# Nanobody substitutions against the putative mono-oxygenase YdhR

The target was the putative mono-oxygenase YdhR from unclassified Hyphomicrobiales.

Target sequence: MPVILQVSFVWDEDEDAVRAESLAQAQALARRDEFEWKVILRDAPSKISGAIYLFANRQKAEAWRNDLFERRGRDIEARIFEIDEAASRLTRAPIGRAGFAPATGHGHAAAESMPIDELNASNDE

Starting nanobody (both chains numbered sequentially): QVQLQESGGGLVQAGGSLRLSCAASGNISRNNLMGWYRQAPGKEREFVAGITYLGIAYYADSVKGRFTISRDNAKNTVYLQMNSLKPEDTAVYYCAVLQFSFSRGLTSHRYWGQGTQVTVSS

The predicted pose of the binder on its target:
Amino acid sequence: MPVILQVSFVWDEDEDAVRAESLAQAQALARRDEFEWKVILRDAPSKISGAIYLFANRQKAEAWRNDLFERRGRDIEARIFEIDEAASRLTRAPIGRAGFAPATGHGHAAAESMPIDELNASNDE
Amino acid sequence: QVQLQESGGGLVQAGGSLRLSCAASGNISRNNLMGWYRQAPGKEREFVAGITYLGIAYYADSVKGRFTISRDNAKNTVYLQMNSLKPEDTAVYYCAVLQFSFSRGLTSHRYWGQGTQVTVSS
Repeated sequence: MPVILQVSFVWDEDEDAVRAESLAQAQALARRDEFEWKVILRDAPSKISGAIYLFANRQKAEAWRNDLFERRGRDIEARIFEIDEAASRLTRAPIGRAGFAPATGHGHAAAESMPIDELNASNDE
Repeated sequence: QVQLQESGGGLVQAGGSLRLSCAASGNISRNNLMGWYRQAPGKEREFVAGITYLGIAYYADSVKGRFTISRDNAKNTVYLQMNSLKPEDTAVYYCAVLQFSFSRGLTSHRYWGQGTQVTVSS
């Protein structure tokens, strides 16, 4: 039974630094399979960032959330939601599709052609 | 452990140029963000520029158009080309590496160099 993990946190860094760190993190996550997909969110005026994740099951979402709490060292709001699958599919939610990665719009082939395997090789200790 | 060694700082006249280098050694992984911060006397350390492993660069507004960040992944080295220097650019410049790890979920560690002085005289 798939679930959503919703995460948010406040930042006080320079916005360009936050953007740089967010992209570097996304590059590190590109081939990870702990989650089905992740949408990365930022509201610069309020200095809030976050993410929405689809997990295949609650146990995977709880493991990820618990690691976030242990590792971040700052206030993070993180909540797991069960999905109303029937209603959500009527509104075209991409639940139950693994590996969907929304390529950027037309014309960004150079960025989209980056070998993902190079991003994930030896990135663990 | 990652060790960072900066070089290229010094004294330069306003309008001049300097190129900073920072070599990273030790247990470096591919999934990192390399960059530069600076700290002027009596001020907080501030972001200057960063570059992802795939070469995407970001700049603080105050340096856009004047500074260029680049990296050589084979040498684990990051460079900052600083053109059109102003007295306001005077600071200690710190190399930084933000490294990601998945040993217990996604974690990150930031490493700092010891800094190199840049002084821009009017």

Every structure and binding effect described here was predicted by computation, not measured.

## 1. N27V, T52E, L106A and R110Y

N27V, T52E, L106A and R110Y together were predicted to be severely damaging, so the starting nanobody remained the working design. Binder Thr52 had rested against target Leu23 and Ala24 and hydrogen-bonded to Gln27. Binder Leu106 had touched target Gln25, Leu29 and Trp64, while Arg110 had formed a salt bridge with target Glu21. Binder Asn27 had no lasting contact. The mutant could not be placed reliably, and the blame could not be divided.

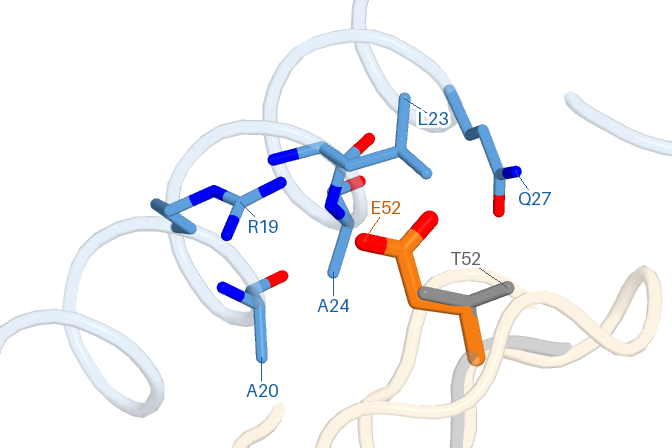
T52E overlaid on the earlier pose near target Leu23, Ala24 and Gln27, with the old side chain gray, the new one orange and target residues blue. Throughout, dashed lines are the polar contacts of just the one model drawn; some don't hold up in repeat predictions, and the text doesn't count them.

## 2. R104H

R104H was predicted to be neutral and was not kept. Arg104, in the binder's CDR3, had paired with target Glu70 but also lay near the like charge of Arg71. Histidine only grazed target Asp67. Losing an attraction and a repulsion together may have evened out.

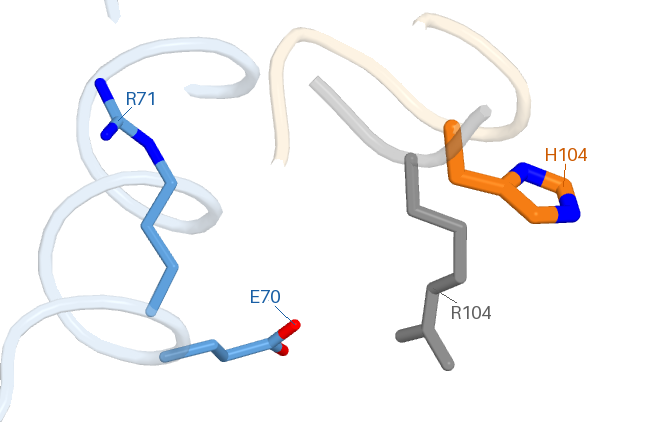
R104H beside target Glu70 and Arg71.

## 3. S101Y

The S101Y mutant was a better predicted binder and became the working design. Ser101 in CDR3 had only brushed target Asp124, and tyrosine found no consistent partner, so the contacts did not explain the gain.

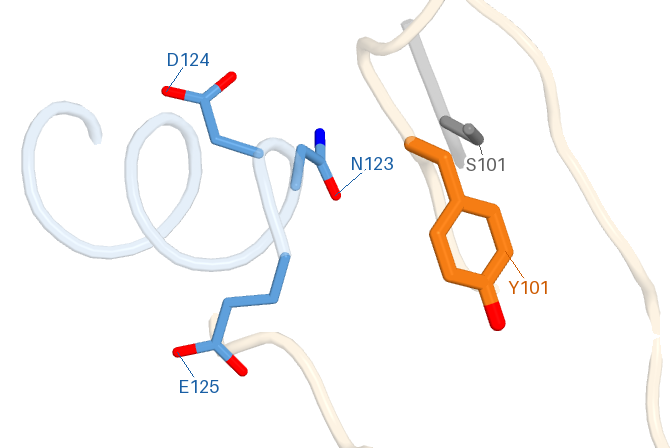
S101Y near target Asn123, Asp124 and Glu125.

## 4. Y53K, F102I, G105L and L106V

Combining Y53K, F102I, G105L and L106V ranked far lower, and the set was dropped. Binder Phe102 had lain against target Ala28, Arg32 and Asn123. Binder Leu106 had packed against target Gln25 and Leu29, with its backbone hydrogen-bonded to Arg71, whereas binder Tyr53 and Gly105 had made only glancing contact. No dependable pose remained. Shrinking the hydrophobic side chains was a plausible cause, though none was tested separately here.

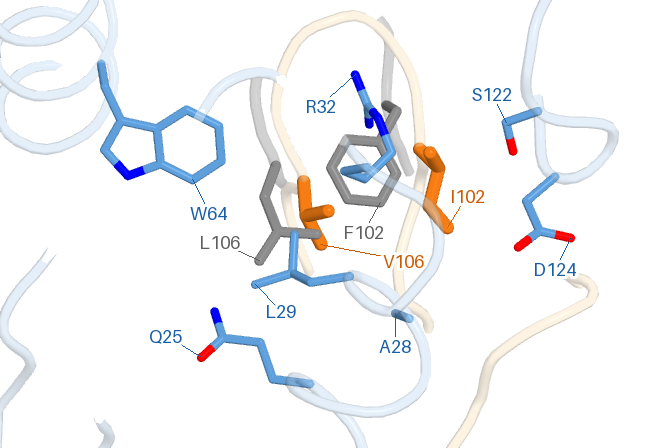
F102I and L106V among target Gln25, Ala28, Leu29, Arg32 and Trp64.

## 5. L33F, T52H, Y53V and F102Y

L33F, T52H, Y53V and F102Y were jointly predicted to be highly deleterious and were discarded. Binder Leu33 had sat on target Ala20, Glu21 and Ala24, and Thr52 on target Leu23 and Ala24. Rings at both positions may have crowded this helix face. However, the binding mode became uncertain, and the changes to binder Tyr53, at the edge of target Gln27, and to binder Phe102 could also have contributed.

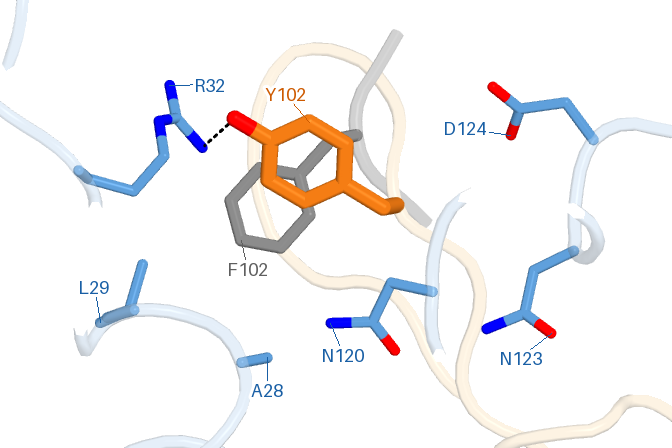
F102Y near target Ala28, Leu29, Arg32 and Asn123.

## 6. N32G

N32G was predicted to be harmful, leaving the working design unchanged. Asn32 in CDR1 had scarcely reached target Ala24, and glycine made no stable contact. So small a loss hardly explained the result, but glycine may have loosened the loop beside binder Leu33.

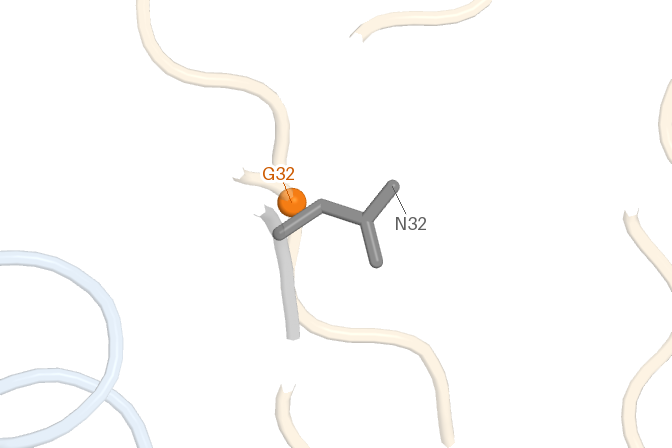
N32G, with no target residue close enough to draw.

## 7. N31L, Y58N, Y101S and T107W

The mutant carrying N31L, Y58N, Y101S and T107W was a poorer predicted binder and was set aside. Binder Tyr58 had covered target Asp16, Arg19, Ala20 and Leu23, of which asparagine retained only Ala20. Binder Leu31 added target Leu119 to the existing Ala28 contact, and Trp107 added target Glu70 to Arg71. Restored Ser101 again skimmed target Asp124. Removing the ring at 58 and undoing S101Y may have outweighed the extra packing.

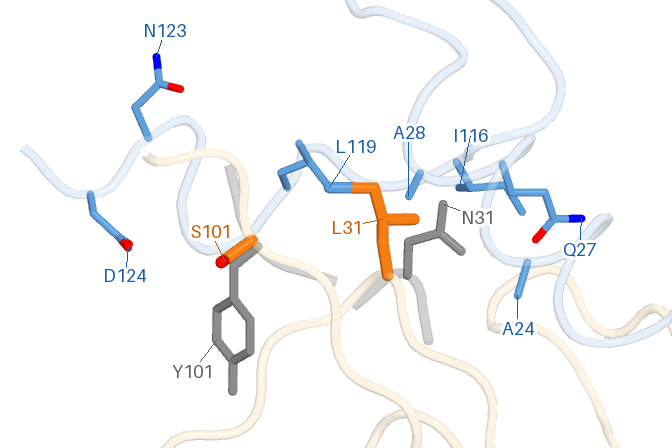
N31L and Y101S with target Ala28, Leu119 and Asp124.

## 8. L106G

L106G alone ranked much lower and was rejected. It removed the binder side chain that had packed against target Gln25 and Leu29, and no convincing pose survived. Leucine probably anchored CDR3 there, while glycine would also make the loop more flexible. This fitted the earlier losses in mutants containing alanine or valine at 106.

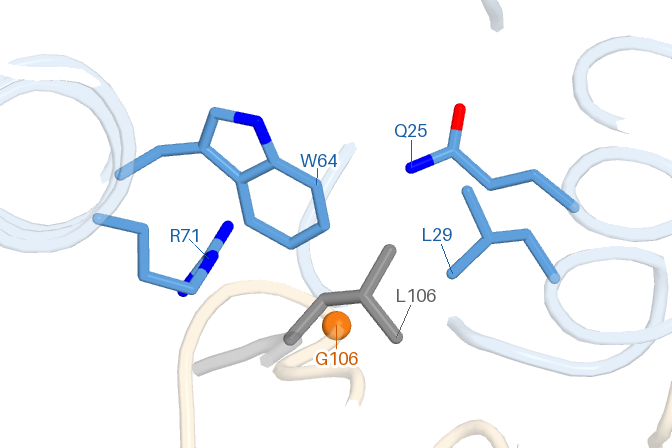
L106G facing target Gln25, Leu29, Trp64 and Arg71.

## 9. L33F

On its own, L33F was predicted to be very damaging and was not adopted. Phenylalanine kept leucine's contacts with target Ala20 and Ala24 but lost Glu21. Elsewhere, binder Tyr58 left target Leu23, and binder Lys64 lost its salt bridge to target Asp16. Binder Tyr37 gained a hydrogen bond to target Glu21, but binder Glu46 approached the like-charged target Asp14. The ring seemed too bulky to let the surrounding surfaces settle as before.

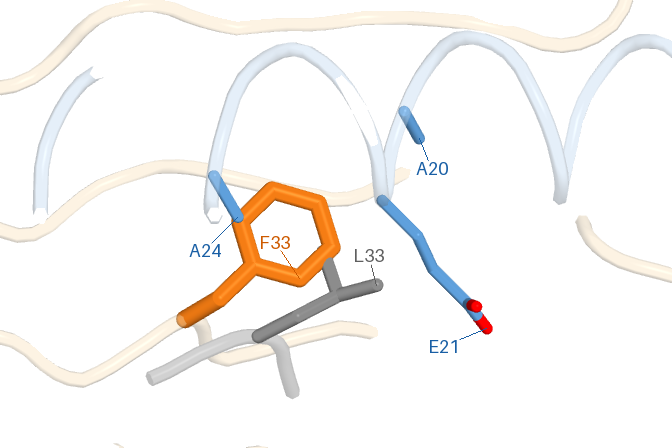
L33F against target Ala20, Glu21 and Ala24.

## 10. T52S

T52S made a far poorer predicted binder, so threonine stayed. Thr52 in CDR2 had nestled against target Leu23 and Ala24, and with serine the complex could not be modelled confidently. Serine keeps the hydroxyl but lacks the methyl group, which suggested that threonine's compact, branched shape mattered. The mutants containing the larger glutamate or histidine were consistent with a tight fit.

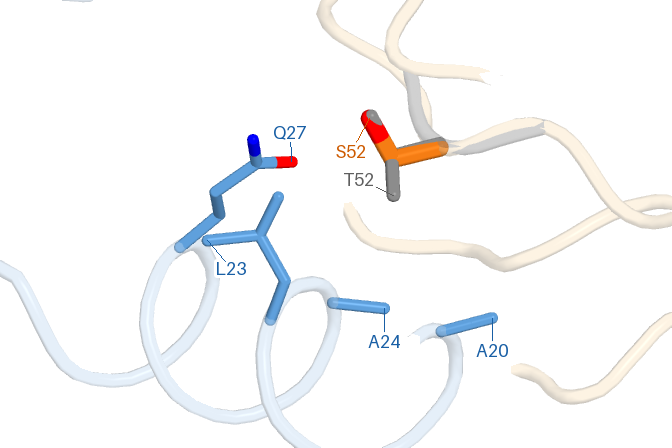
T52S superimposed on the earlier pose beside target Leu23, Ala24 and Gln27.

## 11. Y58F

Y58F was predicted to be beneficial and joined S101Y in the working design. The binder's ring still lay across target Arg19, Ala20 and Leu23, but no longer touched Asp16. The ring apparently did the useful work, as the reduced coverage by asparagine had hinted, and the hydroxyl may have been costly to bury.

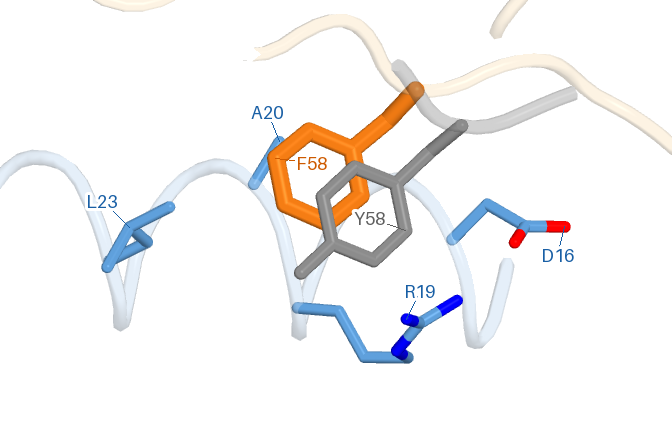
Y58F alongside target Asp16, Arg19, Ala20 and Leu23.

## 12. R104N

R104N was predicted to be tolerated, with no gain, and was not carried forward. The binder's salt bridge to target Glu70 disappeared, and asparagine made no regular contact. Together with the histidine result, this implied that the bridge contributed little overall.

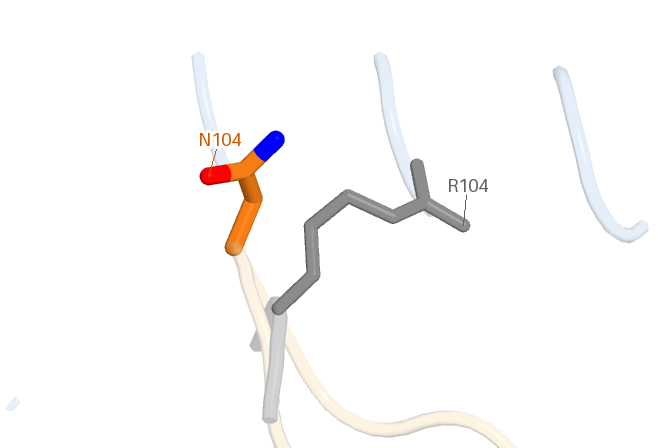
R104N with the old binder overlaid on the new pose and no target residue near enough to show.

## 13. N31Y

N31Y ranked about level with the working design, which kept its asparagine. Either side chain leaned on target Ala28. Backbone hydrogen bonds appeared from binder Leu54 to target Gln27 and from binder Gly105 to target Asp67, but brought no clear predicted benefit.

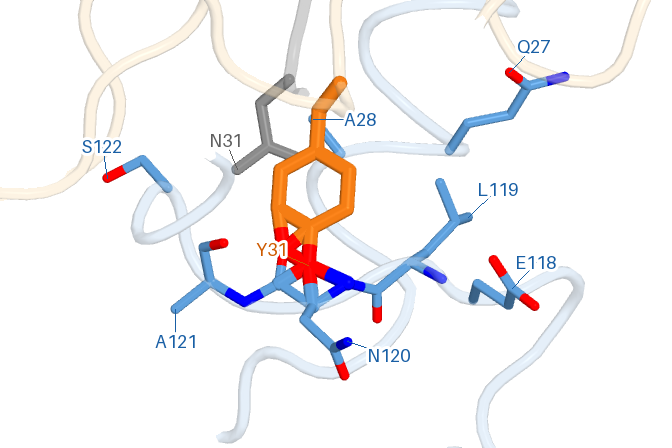
N31Y near target Gln27, Ala28 and Leu119.

## 14. L33V

L33V was predicted to be strongly deleterious and was discarded. Binder Leu33 had reached target Ala20, Glu21 and Ala24, whereas the valine mutant had no trustworthy pose. Since both a smaller and a larger hydrophobic residue fared badly, this position appeared to need leucine's particular size and shape.

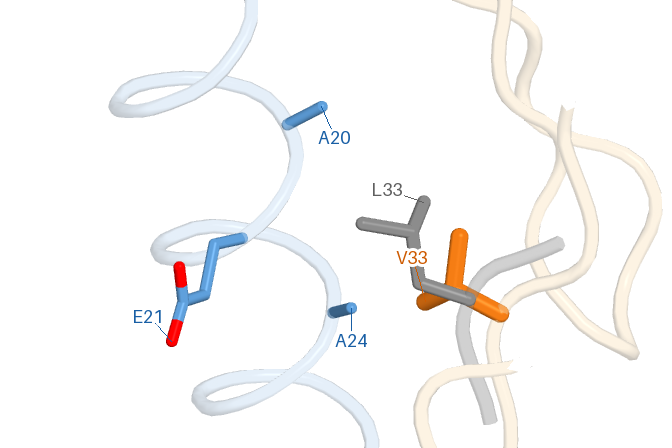
L33V opposite target Ala20, Glu21 and Ala24.

## 15. F100H

With F100H the design ranked far lower, and phenylalanine was retained. Phe100 in CDR3 had spanned target Ala24, Gln25 and Ala28. Histidine lost Ala24, and a new backbone hydrogen bond from binder Gly105 to target Asp67 did not compensate. A smaller, more polar ring was probably a poor cover for the alanines' methyl groups.

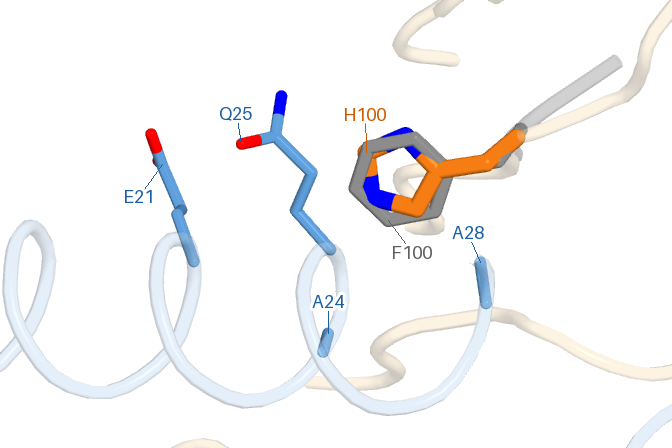
F100H with the old binder overlaid on the new pose, near target Ala24, Gln25 and Ala28.

## 16. N31Y, I56P, G105S and H109K

Together, N31Y, I56P, G105S and H109K were predicted to be advantageous, and all entered the working design. Binder Gly105 had hardly touched target Asp67, but serine hydrogen-bonded to it through both backbone and side chain and also packed against target Trp64. Binder Tyr31 added target Gln27 to its Ala28 contact, and Pro56 kept isoleucine's contact with target Leu23. Neither histidine nor lysine at 109 engaged the target.

The pose shifted, bringing the backbone of binder Tyr53, Leu54 and Gly55 into hydrogen bonds with target Gln27. Binder Thr52 stopped packing against that glutamine, and binder Leu106 lost its backbone bond to target Arg71. The new polar contacts may have helped, but no single substitution could be credited, and N31Y alone had been neutral.

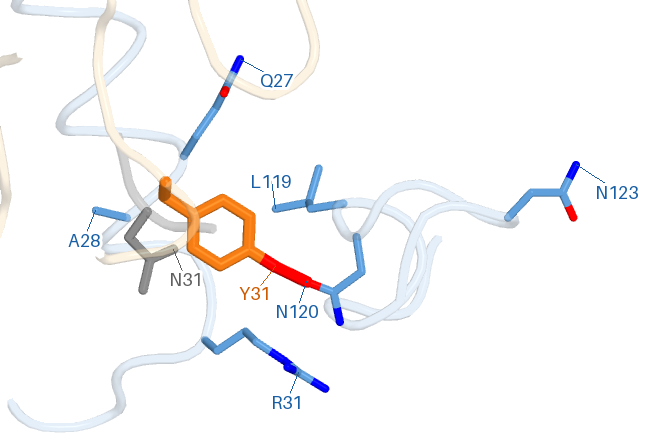
N31Y near target Gln27, Ala28 and Arg31.

## 17. S103G

S103G was predicted to be harmless but no improvement, so serine stayed. Glycine gave up binder Ser103's hydrogen bond to target Arg71, and neighboring Arg104 lost its salt bridges to target Asp67 and Glu70. These polar links again seemed dispensable.

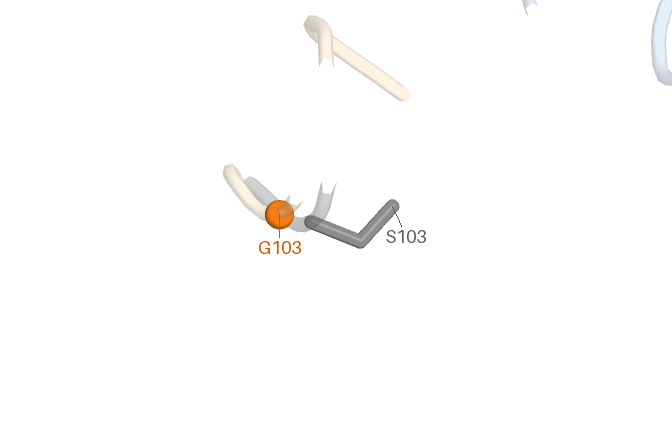
S103G with the old binder overlaid on the new pose and no target residue within drawing range.

## What the predictions favor

The best design was mutant 16, carrying N31Y, I56P, Y58F, S101Y, G105S and H109K. It ranked far above the start and had a confidently modelled interface.

Final sequence: QVQLQESGGGLVQAGGSLRLSCAASGNISRYNLMGWYRQAPGKEREFVAGITYLGPAFYADSVKGRFTISRDNAKNTVYLQMNSLKPEDTAVYYCAVLQFYFSRSLTSKRYWGQGTQVTVSS

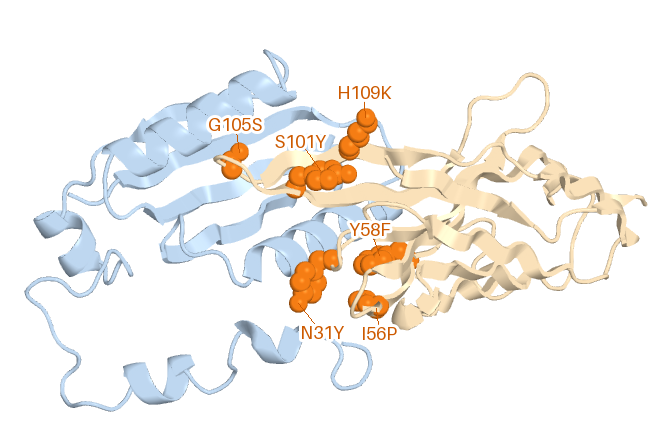
The final complex, with the target pale blue, the binder pale orange and the changed side chains as orange spheres.

The predictions favored close, largely nonpolar packing along the target helix from Arg19 to Leu29. On the binder, that meant leucine at 33 over target Ala20 and Ala24, threonine at 52 against target Leu23 and Ala24, phenylalanine at 58 along target Arg19 to Leu23, phenylalanine at 100 over target Ala24 and Ala28, and leucine at 106 against target Gln25 and Leu29.

Around this core, the best design offered CDR2 backbone hydrogen bonds to target Gln27 and Ser105 to target Asp67, although these arrived as a package. Binder Tyr101 was favored without an evident contact, while the polar side chains at binder positions 103 and 104 were replaceable.

The changes to avoid were resizing binder Leu33, trimming Thr52 or Leu106, making Phe100 more polar, and putting glycine at 32. Against this target, even a conservative substitution in the packed core could cost far more predicted binding than a lost salt bridge at the edge.